Shaping a minibinder against an S18 acetyltransferase

A tryptophan sits in a loop of this target, in a site it shares with tyrosines, arginines and acidic side chains. The target is ribosomal protein S18-alanine N-acetyltransferase from Actinomycetota, and the binder is a helical protein of 71 residues. All structures and binding effects described here come from prediction, and none from experiment.

Target sequence: MTDQREMTVEPMRRRHLGAVREIDTKVYPRPWSLALYLQELNRPETRIYSIVRDEKVIVGYGGLMVVGTDGHVTSVATDPEYAGRGVATRALLSICRGAALKDCTALTLEVRSSNAGAQRLYARFGFAEAGVRKNYYTDVGEDAVIMWAHRTDEAEFLGDLREIEAALSGPTRWLDQ

Starting binder: MSVKEKIKELGDTLDELMKKGESLDVLVGVILSFEDENIINSDASEEDKKKLRYAVLKFFYGVYMWQRRQN

Backbone model:
């Protein structure tokens, strides 16, 4: 029996923002301010923000904004020191499930064309390439791949999420469901 | 002023501020002021307010992604 560490997924709270912003600076070229994160947390009707932690250490987070019936993923971030341990998978499971509870019927995101790992992860979740925006990421003039997942409130999609969770190498404690 | 004209004016203001290199906090502040004036403290119809809320969400997302993609 393999001893796999449990990770916890819970709603992002004000007390998490120090660690969240530390990860933000490692993953995104222009991190969000404390004030912006506080504004997001103050709008739960259209925002879903979750953190992933290993015991007390915050190791990743995800965010989504509801616009009509579409969920727009704002963030999926993993502390680079915790790469390859199912952190991003857990964050994405949380925000996809939350979006379905908010009656989203489709999800969308933008991802760097060079980020093949993230694109493969999103493809596992049922996202498909729907377009390319040339020179979208101005730091190196990199293109963005625009991806959509449809019918994200339907049984087939939700069943796929359960299979993705079951394939994780360790248990997850869900405090956001 | 019509809903369409209000939305265009907000979009033009945000575009101008982005060209000037303003911070995301400033852009969000402009959207929040628009929301206060045109939705929260407004006597506009609920039909108009629904259109404005949708536009506000699209503008929030737009400026968030603009920030994420800047170097």
């Amino acid at each position: 029996m393999t001893d796999q560490r449990e990770m916890t997924v819970e709603p992002m709270r004000r007390r998490h923002l120090g660690a969240v912003r530390e990860i933000d600076t490692k993953v995104y070229p222009r991190p969000w301010s404390l004030a912006l994160y506080l504004q997001e947390l103050n709008r739960p009707e259209t925002r879903i923000y979750s953190i992933v932690r290993d015991e007390k250490v915050i190791v990743g987070y995800g965010g989504l904004m509801v616009v009509g019936t579409d969920g727009h993923v704002t963030s999926v971030a993993t502390d680079p020191e915790y790469a390859g341990r199912g952190v991003a998978t857990r964050a994405l499971l949380s925000i996809c499930r939350g979006a379905a509870l908010k009656d989203c019927t489709a999800l969308t995101l933008e991802v760097r064309s060079s980020n093949a790992g993230a694109q493969r992860l999103y493809a596992r979740f049922g996202f498909a390439e729907a377009g390319v925006r040339k020179n979208y990421y101005t730091d190196v003039g990199e293109d963005a791949v625009i991806m959509w997942a449809h019918r994200t409130d339907e049984a087939e999609f939700l069943g796929d999420l359960r299979e993705i969770e079951a394939a994780l190498s360790g248990p997850t404690r869900w405090l956001d469901q | 002023m019509s809903v369409k004209e209000k939305i265009k004016e907000l979009g033009d203001t945000l575009d101008e501020l982005m060209k000037k290199g303003e911070s995301l906090d400033v852009l969000v502040g402009v959207i929040l002021s628009f929301e206060d004036e045109n939705i929260i403290n407004s006597d506009a119809s609920e039909e108009d307010k629904k259109k404005l809320r949708y536009a506000v969400l699209k503008f929030f997302y737009g400026v968030y992604m603009w920030q994420r993609r800047q170097n």

Each variant is built from the working design, the best so far, and compared with it. Replacements are always in the binder.

Q: What does L24->H + L57->Q + Q70->E + N71->D do? L24 in helix 2 rests on target L36, and L57 in helix 3 on target T46 and V67. In the tail, Q70 grazes target P29, R30 and T138, while N71 meets target D139.

A: Predicted affinity falls sharply. H24 hydrogen-bonds to the backbone of target S33, and Q57 to target T46 and R47. Making two greasy side chains polar, and adding acid near target D139, may cost more than those bonds return, but the effects cannot be separated.

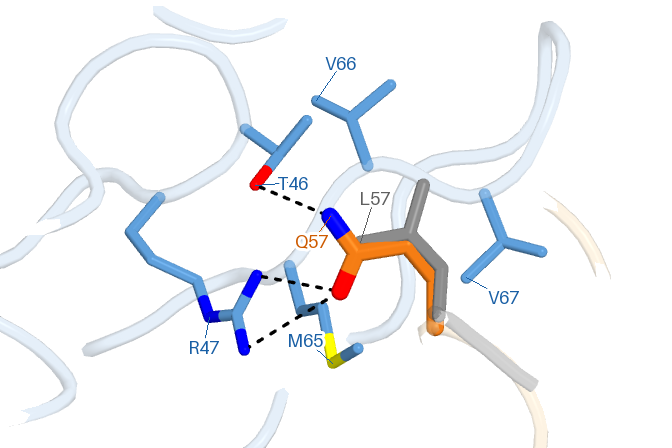
L57->Q near target T46, R47, M65 and V67, with the old side chain gray, the new one orange and target residues blue. Here and below, any dashes link polar atoms that lie close in one sampled model; the text follows the consensus of the predictions, so the two can differ.

Q: How about F60->A + Y61->W + Y64->I + R69->M, all in helix 3? F60 lies against target R43 and M65. Y61 covers target H72 and T74 and bonds to E110. Y64 nestles among target W32, L36 and M65 and bonds to E40 and R47. R69 engages target Y136 through T138.

A: This is a far poorer predicted binder. A60 loses target R43, W61 loses the bond to target E110, and I64 keeps only target W32. M69 retains target Y137 and gains a backbone bond to R112. Stripping out aromatic surface and hydroxyl groups plausibly contributes.

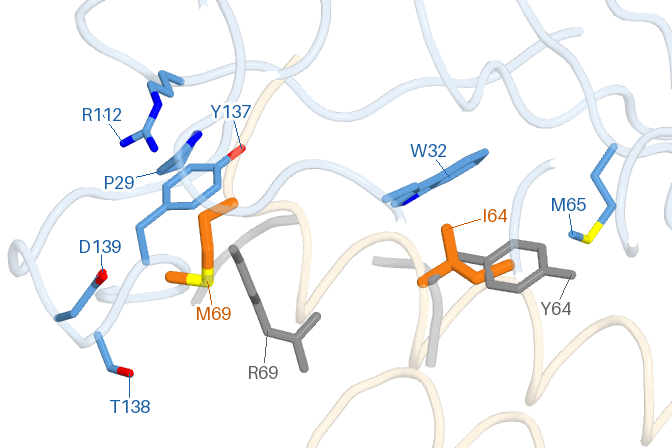
Y64->I + R69->M with target W32, M65, R112 and Y137.

Q: R68 in helix 3 forms a salt bridge with target D24 and leans on target Y28 and W32. What follows from R68->A?

A: The replacement is predicted to be harmless, though no improvement. Alanine only brushes target Y137, while the binder's N71 gains hydrogen bonds to target R30 and R112. These may compensate, or the salt bridge may barely repay the cost of pulling its charges out of water.

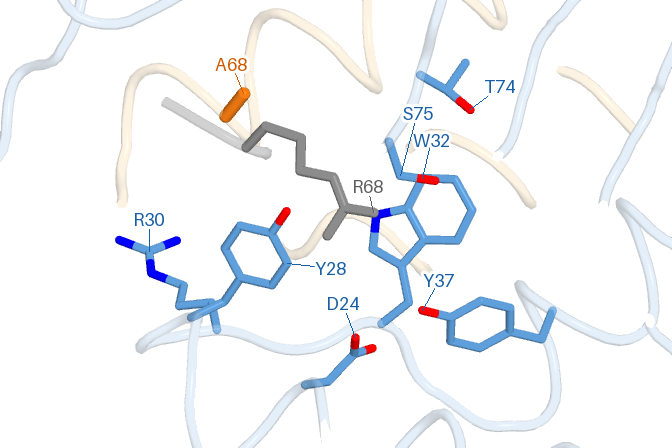
R68->A with target D24, Y28 and W32.

Q: Now take D25->N + L32->F + E35->D + R68->W. In helix 2, D25 bonds to target S33, L32 touches target Q39, and E35 pairs with target R43. R68 has its bridge to target D24. What happens?

A: The calculation strongly disfavors this variant and cannot place it reliably on the target. A shortened acid or bulky new rings could be responsible, but there are no trustworthy contacts to check.

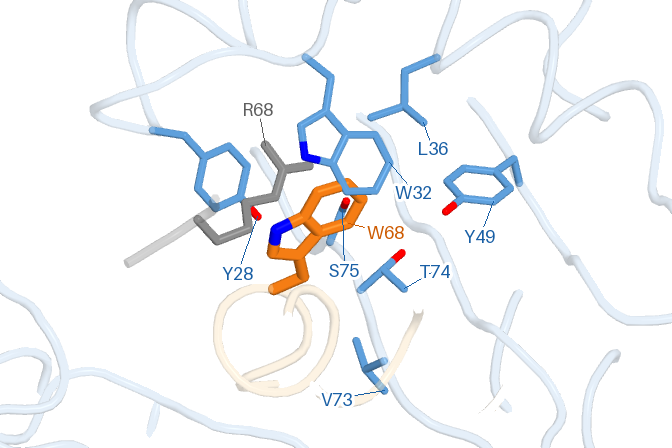
R68->W overlaid on the working design's pose, with target Y28, W32 and T74.

Q: What of L24->F + Y61->H + Q70->N + N71->S? L24 contacts target L36, Y61 bonds to target E110, and the tail pair lies by target P29, R30, T138 and D139.

A: The modelled interaction gets weaker. F24 adds contact with target W32 and N70 bonds to target T138, but H61 loses target T74 and E110. Histidine may be too short to do the tyrosine's job, though the other replacements cloud the matter.

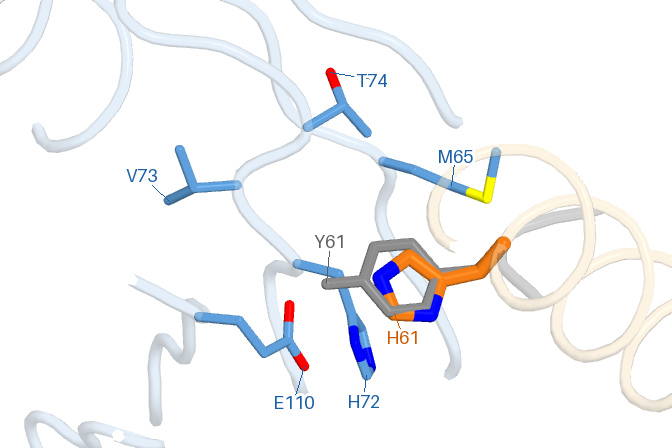
Y61->H with target M65, H72, T74 and E110.

Q: E35 in helix 2 makes a salt bridge with target R43. Where does E35->R lead?

A: To a large drop in predicted affinity. R35 puts positive charge beside target R43, and the binder's F60 loses its contact with that arginine too. The likely cause is attraction turned into repulsion.

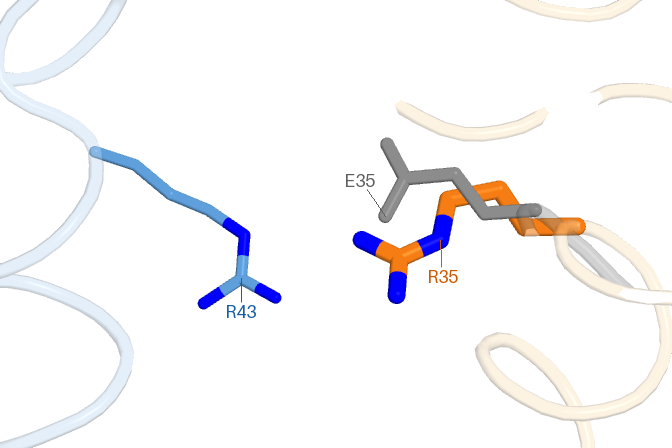
E35->R beside target R43.

Q: One helical turn away, L32 rests on target Q39. Does L32->V matter?

A: Predicted binding stays about level. The shorter valine only skims target Q39 and R43, suggesting that leucine contributes little against this polar patch.

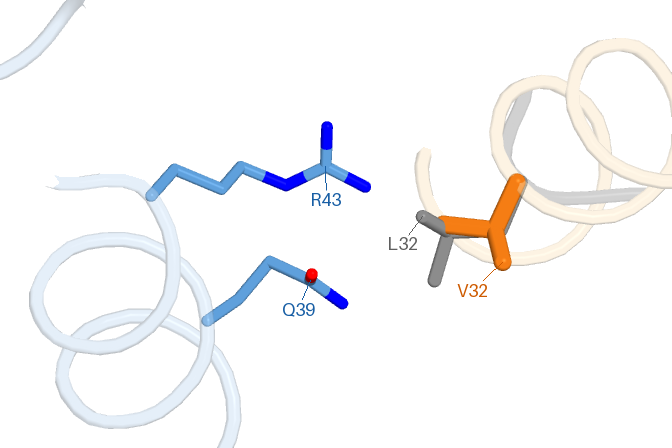
L32->V with target Q39 and R43.

Q: And L24->M + L32->K + E35->L + M65->I? The helix 2 residues meet target L36, Q39 and R43 respectively, and M65 in helix 3 touches target T74.

A: The variant is heavily disfavored by the calculation, with no dependable binding arrangement. Removing the acid while adding lysine near target R43 would fit the charge argument, but that remains conjecture.

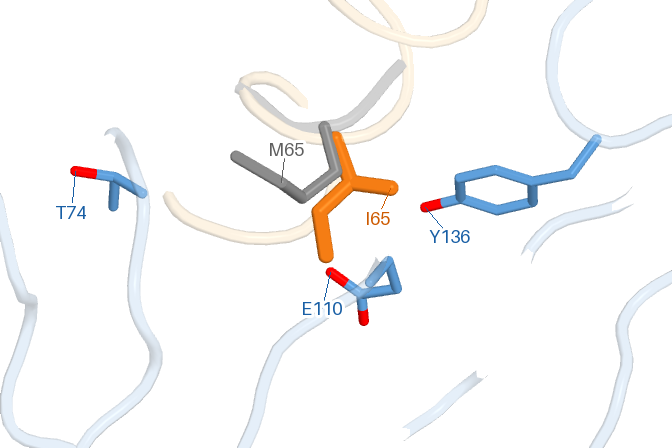
M65->I overlaid on the working design's pose, with target T74, E110 and Y136.

Q: V28 in helix 2 just reaches target L36. What does V28->R bring?

A: Predicted affinity rises, and this becomes the working design. R28 lies along target A35, L36 and Q39 and hydrogen-bonds to Q39, while the binder's Y64 gains bonds to target W32 and Q39. Arginine probably suits the spot because its long stem covers the target helix and its tip finds a polar partner.

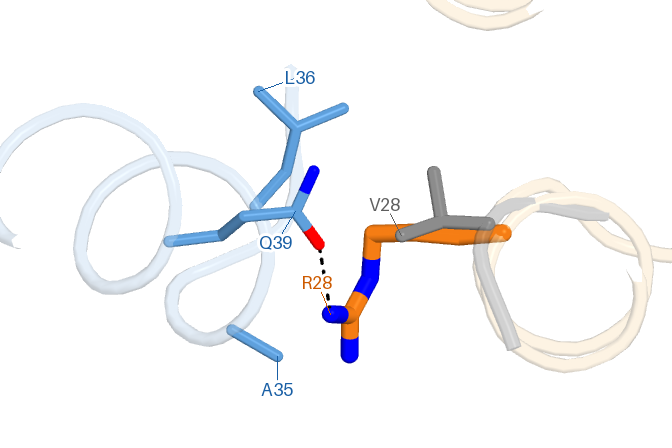
V28->R with target A35, L36 and Q39.

Q: In the tail, Q70 now rests against target R30. How does Q70->R fare?

A: It gives a better predicted binder and is carried forward. Yet R70 sits near the like charge of target R30, and the binder's R69 loses a bond to target Y136. The contacts do not explain the gain.

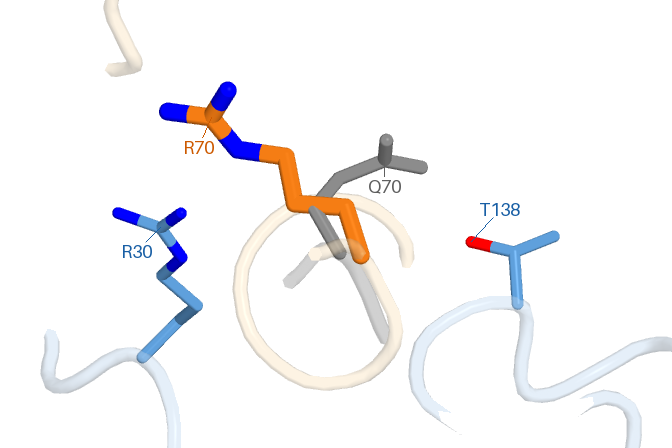
Q70->R with target R30 and T138.

Q: Consider R28->V + E46->D + F60->K + Q67->H. R28 spans target A35, L36 and Q39. In helix 3, E46 has no lasting target contact, F60 meets target Q39 and R43, and Q67 touches target R30 and W32 and bonds to the P31 backbone. What results?

A: The modelled interaction gets much weaker. V28 hardly reaches target L36, K60 brings positive charge near target R43 and R47, and the binder's Y64 loses bonds to target Q39 and R47. H67 keeps the backbone bond. Lost coverage and repulsion are both plausible causes.

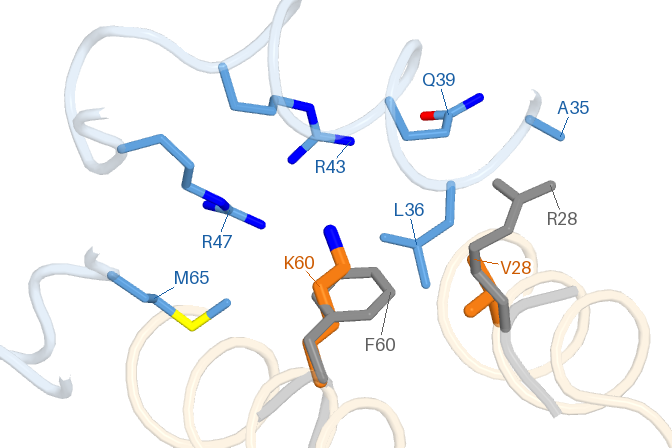
F60->K + R28->V with target L36, Q39, R43 and R47.

Q: R69, at the end of helix 3, lies on target Y136 and Y137 and hydrogen-bonds along the backbone of that loop. What does R69->L do?

A: It is predicted to be harmful. L69 instead contacts target E110 and makes a backbone bond to R112, while the binder's Y61 lets go of E110. The new contacts apparently fail to repay the lost ones in this setting.

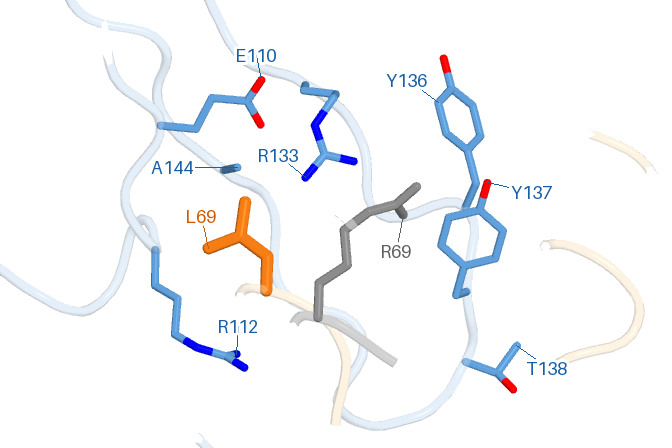
R69->L with target E110, R112, Y136 and Y137.

Q: What about K58->E + Y61->M + R69->M + N71->L? K58 in helix 3 touches target V67, and Y61 lies across target H72, T74 and E110. R69 and N71 both bond to the target loop around T138 and D139.

A: Predicted affinity falls steeply, and the binder's position becomes uncertain. Several hydrogen-bonding side chains and an aromatic ring go at once, so no single replacement can be blamed.

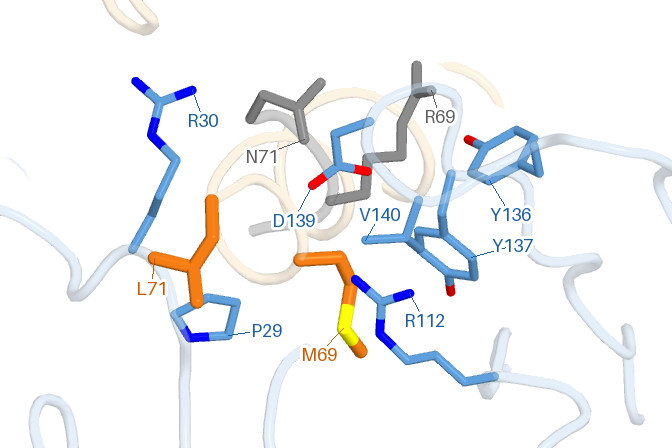
R69->M + N71->L with target R30, Y136, Y137 and D139.

Q: Next is S2->T + L32->N + Q67->N + R69->L. S2, near the chain's start, makes no steady target contact. L32 now grazes target Q39 and R43, Q67 meets target R30 through W32, and R69 holds the target's Y136 loop. What is the outcome?

A: The calculation favors this variant, and all four replacements enter the working design. N32 hydrogen-bonds to target Q39 and R43, N67 bonds to the backbone of target R30, and L69 again meets target E110 and R112. Since R69->L alone is unfavorable, its partners presumably outweigh it or alter its effect. The amides suit their polar neighbors, but neither is tested alone.

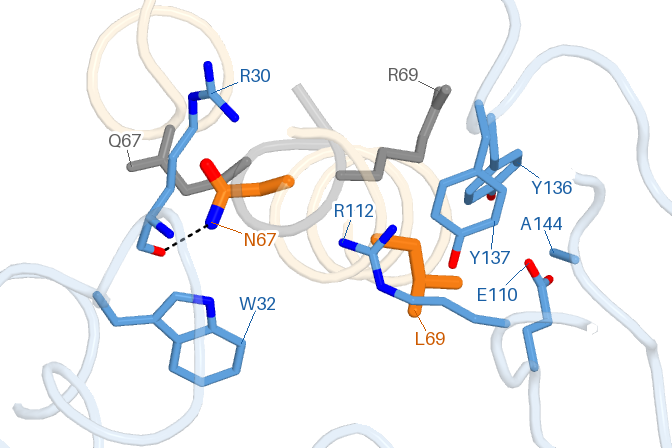
R69->L + Q67->N with target R30, W32, E110 and R112.

Q: R28 still covers target A35, L36 and Q39 and bonds to Q39. What does R28->V do by itself?

A: It makes a much poorer predicted binder. Valine touches only target L36 and the binder shifts, separating its D25 from target S33 and its Y54 from target V67 and G68. The arginine seems to help seat both helices.

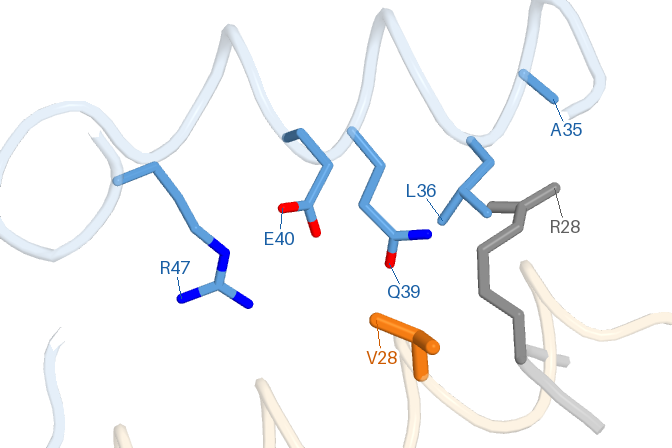
R28->V with target A35, L36 and Q39.

The best design carries S2->T + V28->R + L32->N + Q67->N + R69->L + Q70->R. It is a far better predicted binder than the start, with a confidently modelled interface.

Final binder: MTVKEKIKELGDTLDELMKKGESLDVLRGVINSFEDENIINSDASEEDKKKLRYAVLKFFYGVYMWNRLRN

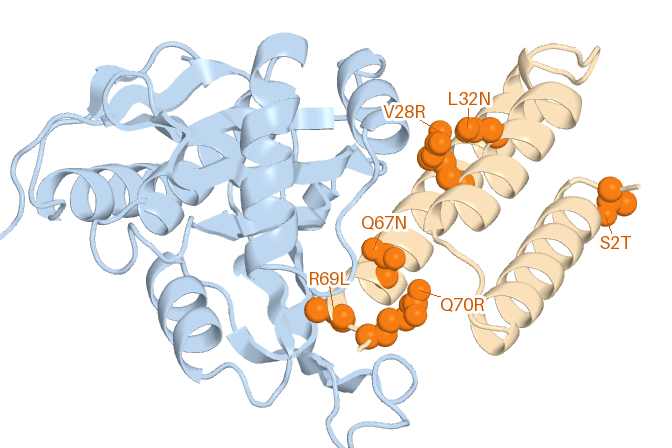
The final complex, with the target pale blue, the binder pale orange and the changed side chains as orange spheres.

What does this target want? The predictions most clearly favor arginine at binder position 28, reaching along target A35, L36 and Q39, and glutamate over arginine at 35, facing target R43. They also favor arginine at 70, for unclear reasons.

On evidence from combined replacements only, they favor keeping leucines at 24 and 57 and the aromatic F60, Y61 and Y64, which between them cover target W32, L36, M65, V67 and H72. Asparagines at 32 and 67 belong to a favorable combination, and leucine at 69 is supported only in that company. Binder position 68 tolerates alanine where tested, despite its salt bridge.

The calculations argue against a short side chain at 28, positive charge facing target R43, and wholesale replacement of the aromatic face of helix 3.